Biochemist: The target is a metallopeptidase from an unclassified Sulfitobacter.

Target sequence: MGTDAAVKRLALAFSMALPCGALADEVQDAFVEANLISVFYHELGHALIDVLGLPIMGQEDDAADTASILLINATFDDDRATEIAYYAAIAFEAESATDSPETAWDVHGAELQRFYNLVCLFYGADVEDREDFARDLGLPEERAETCQEEFELAIDSWGPVFDEMAEKRDGETFQFTEGQSGMATIVIEREVGALNTLMTLPETVTVSVVTCGEANAFYNPDDKAITICSEFEDHLLQIAPND

Starting minibinder: RLEEYYPYAIRFLERYLKKMFGTSDFDEDKLTVEELMRIFEEARESGLSPSSKRLFAFAIYVLAKLLQ

Predicted starting complex, target first:
Amino acid sequence: MGTDAAVKRLALAFSMALPCGALADEVQDAFVEANLISVFYHELGHALIDVLGLPIMGQEDDAADTASILLINATFDDDRATEIAYYAAIAFEAESATDSPETAWDVHGAELQRFYNLVCLFYGADVEDREDFARDLGLPEERAETCQEEFELAIDSWGPVFDEMAEKRDGETFQFTEGQSGMATIVIEREVGALNTLMTLPETVTVSVVTCGEANAFYNPDDKAITICSEFEDHLLQIAPND
Amino acid sequence: RLEEYYPYAIRFLERYLKKMFGTSDFDEDKLTVEELMRIFEEARESGLSPSSKRLFAFAIYVLAKLLQ
């Protein structure tokens, strides 16, 4: 029984009959997981600003976005960080397409700005190895020209903060307190464990995955609590490439 | 047109094909779901990282969806 042409053709034909449903499930899972991680690190940015009393020039959400991109770049290996950044960019672009034009300041434009800022900063962190990432996501060459300098400015602001928190690792200052069944609980609890090996905060921050009545994620400074709403996983499934 | 909806999926596929097969030449107007699934199976058997395989799966899925 050799590898003659008839055997190769039969094996190839059988292989090509694989169902698109399995491919769709794999893509959805990867998109949802990456965006749960991205959103959690965004809320972590709010938590850091609050518990460390960081001065923010401009909007806090912009600073939290910047923190999330810098943390993803610093804490994951290159291929994993690239995957997370890629899927997060796709989510921002998808959300910009679903915006209502009725808002006075155009929420649609805000999500598209988040898209370009993410791509620019992630590219700027490694312009030699991330040119393909930026090109694939359509970052204009003129915009790309300043991304390395923008990354350097961002890390100048956040880097000392991350370094201070990382002076003591093996803390338990992130505490996962409650979960629901589903991917969000698995992903977020895992990330909480990983953060505790990387940094220690001056205050305890709790993290939970709960039903909120809305698709959302937020940080509550009164409770020092990050909440990932279980409905947010459903939202991600709705905007993911599917069926 | 495929690139009107997900231009980065097409660019990602072209770069991957060049890396894996030494050429990124393909006619996007003649691409079939059958060819995409064959390419996906070959990528699954490759030495790519799990993250790269998942991104490639995304590109294949987007293109297959547009062809249906």

Structural biologist: All structures and outcomes here are computed, with designs judged at the predicted interface, and nothing is measured.

Biochemist: The first trial makes p.Arg54Met + p.Ile60Met in the binder. Should I worry about binding?

Structural biologist: Yes, it is predicted to worsen, so the start remains the reference. In the binder's third helix, Arg54 forms a salt bridge with target Glu83, while Ile60 only grazes target Leu23. Methionine cannot replace that charge, a plausible cause, but the variant cannot be placed reliably.

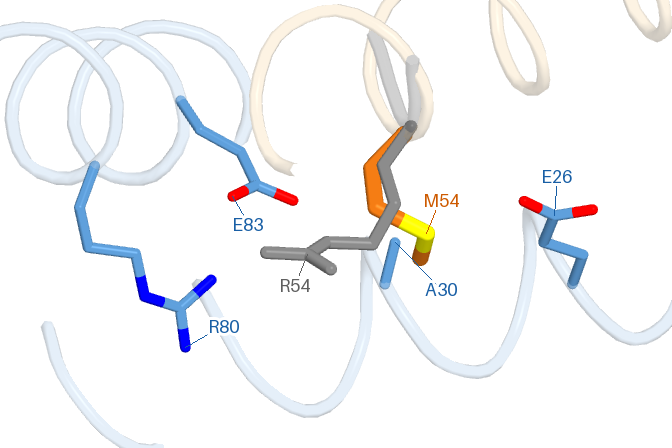
The p.Arg54Met substitution overlaid on the reference pose near target Arg80 and Glu83, with the old side chain gray, the new orange and target residues blue. Here and below, any dashes link polar atoms that lie close in one sampled model; only those that persist from model to model count as bonds in the text.

Biochemist: What's the verdict on p.Phe58Ile + p.Lys65Leu?

Structural biologist: Unfavourable, with weaker predicted binding. Binder Phe58 lies against target Val27, Tyr86, Tyr87, Ile90 and Pro241, whereas Lys65 is peripheral. Isoleucine may be too small for that hydrophobic patch, though the new contacts are uncertain.

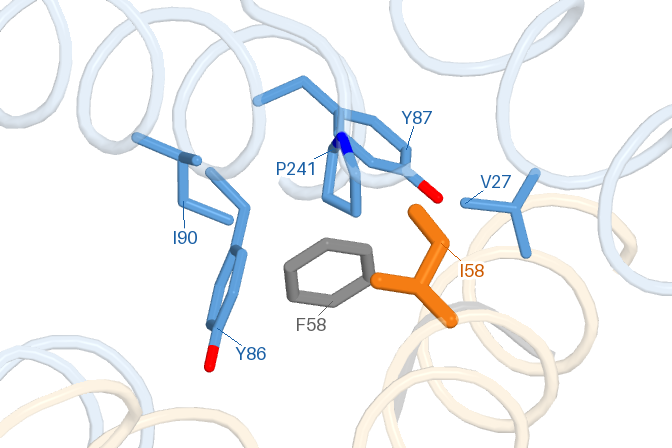
The p.Phe58Ile substitution overlaid on the reference pose near target Tyr86, Tyr87 and Ile90.

Biochemist: Is p.Arg54Asn + p.Leu55Glu likely to be harmful?

Structural biologist: Yes, likely harmful, and no dependable binding mode emerges. Asparagine gives up the salt bridge, while glutamate puts a negative charge where binder Leu55 meets target Glu83, Tyr86 and Tyr87. Either could be responsible.

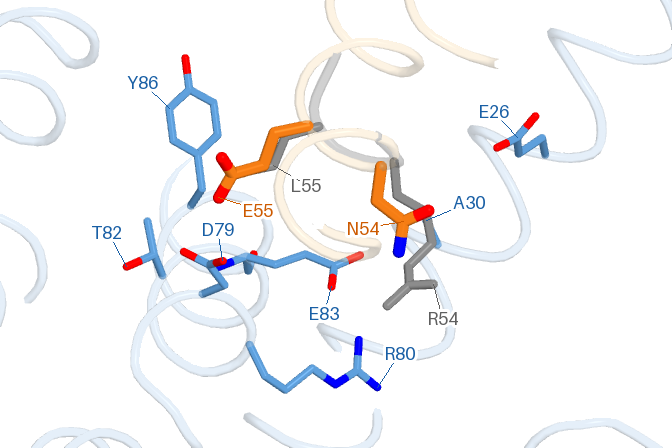
The p.Arg54Asn + p.Leu55Glu substitutions overlaid on the reference pose near target Glu83 and Tyr86.

Biochemist: What would you expect from p.Glu4Ile + p.Lys18Arg?

Structural biologist: Much stronger predicted binding, making this the new reference. Neither original residue, both in the first helix, holds a steady contact, and Ile4 only brushes target Ala94 and Ala97. However, the binder shifts: its Leu2 reaches target Pro241, and its Tyr5 hydrogen-bonds to the backbone of target Ile239. Replacing a charge near those alanines may allow this, but neither substitution is tested alone.

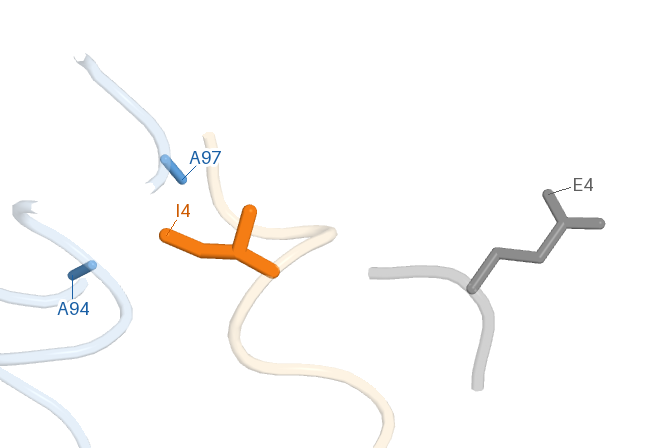
The p.Glu4Ile substitution near target Ala94 and Ala97, with the old binder overlaid on the new pose.

Biochemist: True or false: with p.Tyr5Ile + p.Arg44Lys, the binder falls behind the reference.

Structural biologist: True, it is predicted to bind far less well. Binder Tyr5 nestles among target Ile90, Ala94, Ala240 and Pro241; isoleucine hardly reaches this patch and loses the hydrogen bond. In the second helix, Lys44 also drops arginine's salt bridge to target Glu26.

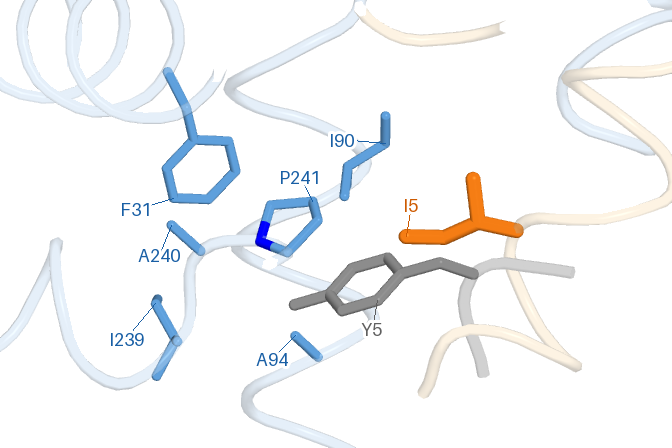
The p.Tyr5Ile substitution near target Ile90, Ala94 and Pro241.

Biochemist: Would p.Tyr5Trp + p.Arg44Gln help or hurt?

Structural biologist: Hurt, in the prediction. Tryptophan retains target Ile90, Ala94 and Pro241 but loses Ala240 and the hydrogen bond, perhaps because its larger ring fits awkwardly. The Glu26 salt bridge also goes.

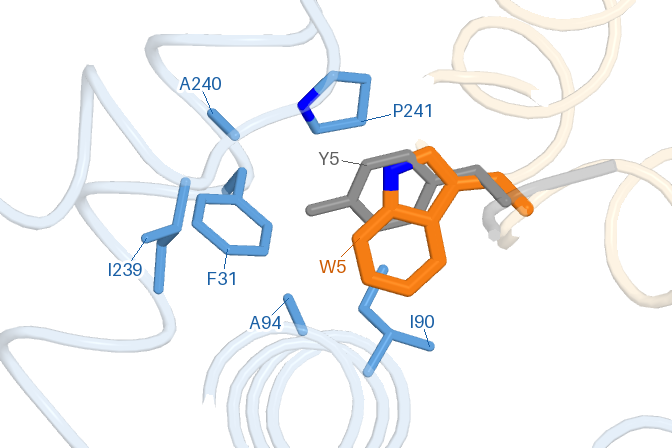
The p.Tyr5Trp substitution near target Ile90, Ala240 and Pro241.

Biochemist: Should I fear that p.Tyr5Phe + p.Ser52Lys wrecks binding?

Structural biologist: No, it is expected to enhance it, and this becomes the reference. Phenylalanine keeps tyrosine's packing without the hydrogen bond, suggesting that ring shape matters more than the hydroxyl. Binder Ser52 has no steady partner, whereas Lys52 forms a salt bridge with target Asp79. The two may share the credit.

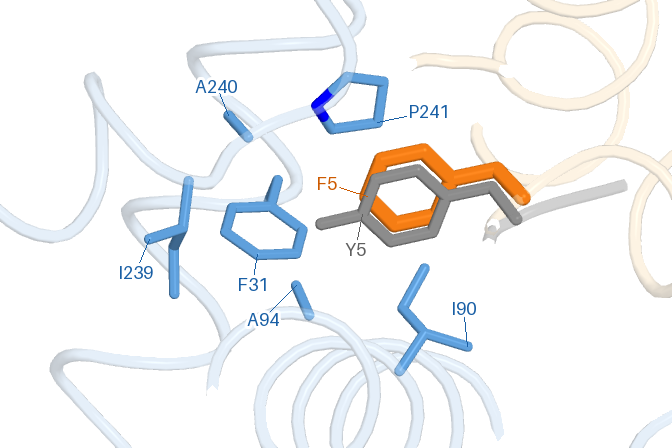
The p.Tyr5Phe substitution near target Ile90, Ala94, Ala240 and Pro241.

Biochemist: How does p.Tyr8Phe + p.Arg15His fare?

Structural biologist: Unfavourably, with weaker modelled binding. In the first helix, Tyr8 contacts target Ile90, Glu93, Phe115 and Leu137; phenylalanine trades Glu93 and Phe115 for Tyr86 and Asp136. Binder Arg15's salt bridges to target Asp132 and Asp136 give way to a histidine hydrogen bond with Asp136. This pair cannot separate the two effects.

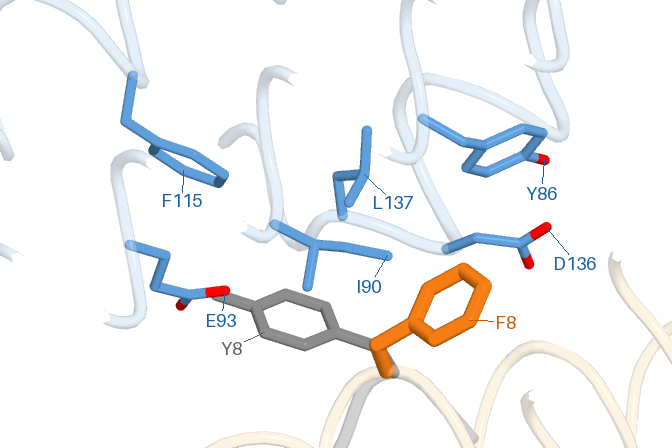
The p.Tyr8Phe substitution near target Ile90, Glu93, Phe115 and Leu137.

Biochemist: Is p.Tyr8Asn + p.Ser51His likely to do damage?

Structural biologist: Yes, the predicted damage is large. Binder Asn8 hydrogen-bonds to the backbone of target Asp136 but abandons the ring's hydrophobic contacts, a likely cost. In the third helix, His51 keeps serine's hydrogen bond to target Glu83 while bringing extra bulk against target Arg80.

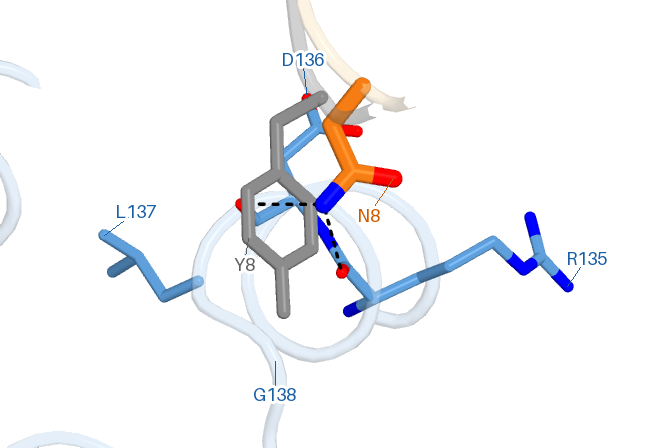
The p.Tyr8Asn substitution near target Asp136 and Leu137, with the old binder overlaid on the new pose.

Biochemist: What might p.Ser51Gln + p.Gln68Tyr do to binding strength?

Structural biologist: Probably weaken it greatly. Binder Gln51 loses the Glu83 hydrogen bond, and nearby Lys52 and Arg54 lose some contacts too, suggesting that a longer side chain crowds this spot. At the binder's end, glutamine only skims target Met16 and tyrosine finds no lasting partner.

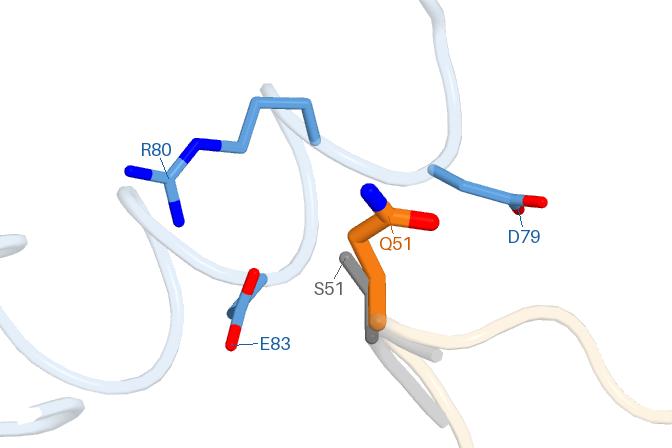
The p.Ser51Gln substitution near target Asp79, Arg80 and Glu83.

Biochemist: True or false: p.Ser51Arg + p.Phe58Ile binds less well than the reference.

Structural biologist: True, far less well by prediction, with no trustworthy placement. Arginine might seem to suit target Asp79 and Glu83, but it is bulky and target Arg80 is close. Binder Phe58's ring is also gone, so the blame cannot be assigned.

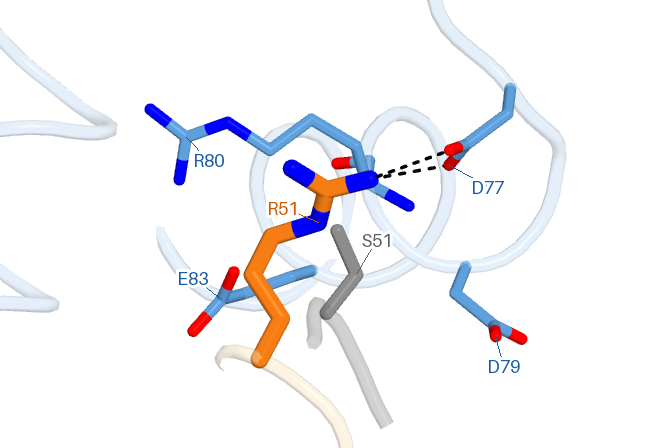
The p.Ser51Arg substitution near target Asp79, Arg80 and Glu83.

Biochemist: Does p.Arg1Asn + p.Glu45Ala help or hurt?

Structural biologist: It is predicted to help, and becomes the reference. Binder Arg1 hydrogen-bonds to the backbone of target Gln238; Asn1 instead bonds to the backbone at Ile239, Ala240 and Asn242. A short amide seems well suited to this stretch. Binder position 45 makes no steady contact either way, though an indirect contribution is possible.

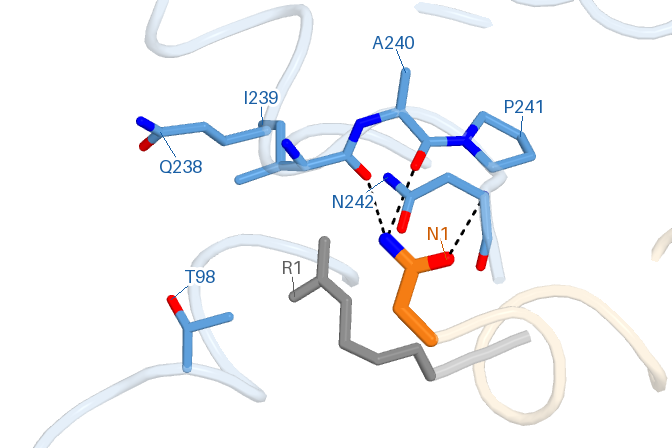
The p.Arg1Asn substitution beside target Gln238 through Asn242.

Biochemist: I'm worried about p.Glu14Arg + p.Glu35Ser. Should I be?

Structural biologist: No, predicted binding is about the same, and the reference stands. Neither binder position engages the target before or after, which probably explains the tolerance.

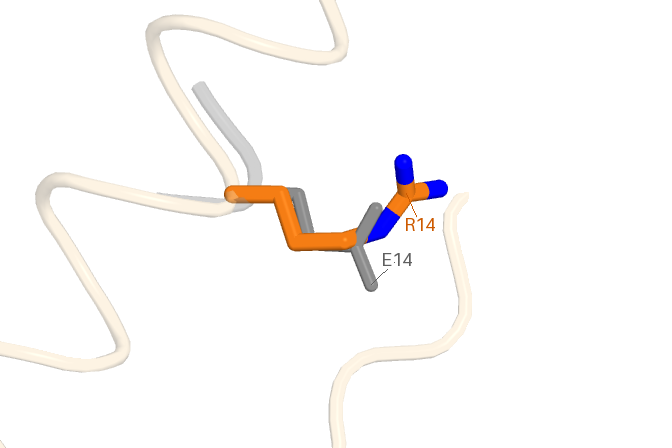
The p.Glu14Arg substitution, with no target residue close enough to draw.

Biochemist: And the verdict on p.Asn1Gln + p.Gln68Trp?

Structural biologist: Unfavourable, as computed binding weakens. Glutamine is only slightly longer than asparagine, yet it loses the backbone hydrogen bonds and merely brushes target Asn242, so reach appears to matter. Binder Lys65 also loses its salt bridge to target Asp243, while position 68 stays unengaged.

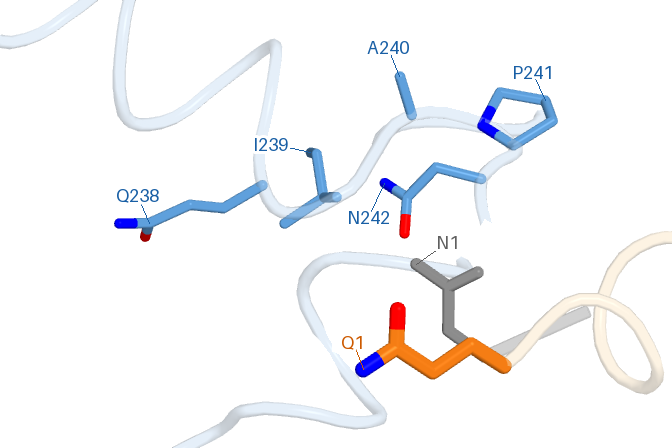
The p.Asn1Gln substitution near target Ile239, Ala240 and Asn242.

Biochemist: Is p.Arg15His + p.Pro50Glu likely to be harmful?

Structural biologist: No, likely neutral, so the reference is kept. Binder His15 replaces the salt bridges to target Asp132 and Asp136 with hydrogen bonds and avoids arginine's like-charge encounter with target Arg135. Binder position 50 has no steady contact either way. This hints that p.Tyr8Phe drove the earlier loss involving His15.

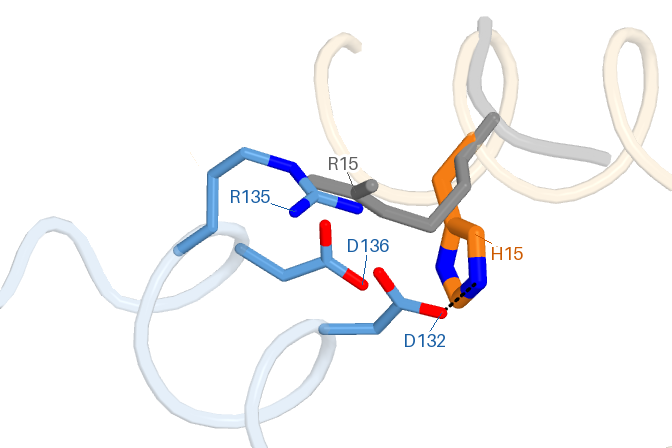
The p.Arg15His substitution near target Asp132, Arg135 and Asp136.

Biochemist: What do you expect p.Arg15Gly + p.Arg44Lys to do?

Structural biologist: Probably very little to binding, and the reference stays. Binder Gly15 gives up the aspartate salt bridges and Lys44 the one to target Glu26. The contacts don't explain this tolerance well, although relief from target Arg135 may compensate. It also points to position 5 as the likelier cause of the losses with p.Tyr5Ile and p.Tyr5Trp.

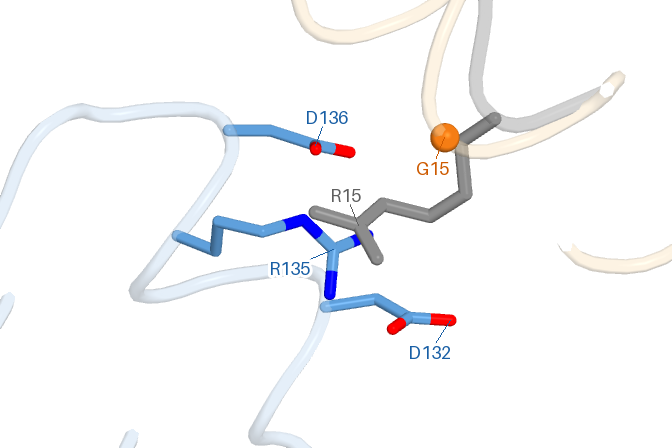
The p.Arg15Gly substitution near target Asp132, Arg135 and Asp136.

Biochemist: Which design comes out best overall?

Structural biologist: The one carrying p.Arg1Asn + p.Glu4Ile + p.Tyr5Phe + p.Lys18Arg + p.Glu45Ala + p.Ser52Lys. It is predicted to bind far better than the start, with a confidently modelled interface.

Final sequence: NLEIFYPYAIRFLERYLRKMFGTSDFDEDKLTVEELMRIFEEARASGLSPSKKRLFAFAIYVLAKLLQ

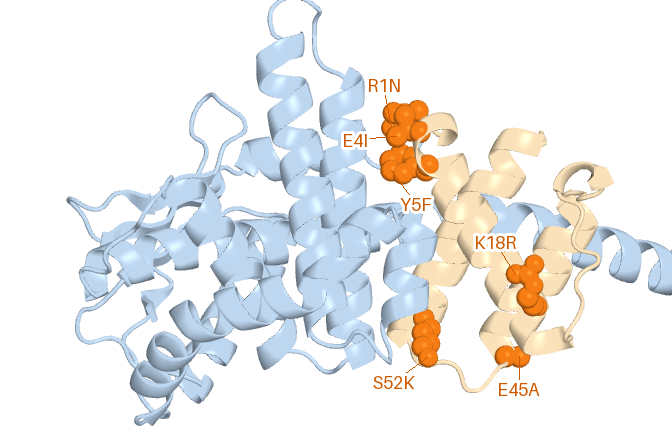
The whole final complex, with the target pale blue, the binder pale orange and side chains that differ from the start as orange spheres.

Biochemist: So what does this target want from a binder?

Structural biologist: With the caveat that every substitution comes paired, the predictions favor aromatic rings around target Ile90: binder Phe5, Tyr8 and Phe58, supported by Leu55. At the binder's start, they favor a short amide at position 1 for the target backbone around Ala240, and hydrophobic Ile4 beside target Ala97. Facing target Asp79 and Glu83, they favor small, hydrogen-bonding Ser51 with positively charged Lys52 and Arg54. The salt bridges from binder positions 15 and 44 appear dispensable, and positions 14, 35 and 50 tolerate the changes tried.

The predictions argue against removing the rings at binder positions 5, 8 and 58, enlarging the one at 5 or dropping the hydroxyl at 8. They also discourage lengthening Asn1, adding bulk at 51, neutralizing Arg54 or putting an acid at 55.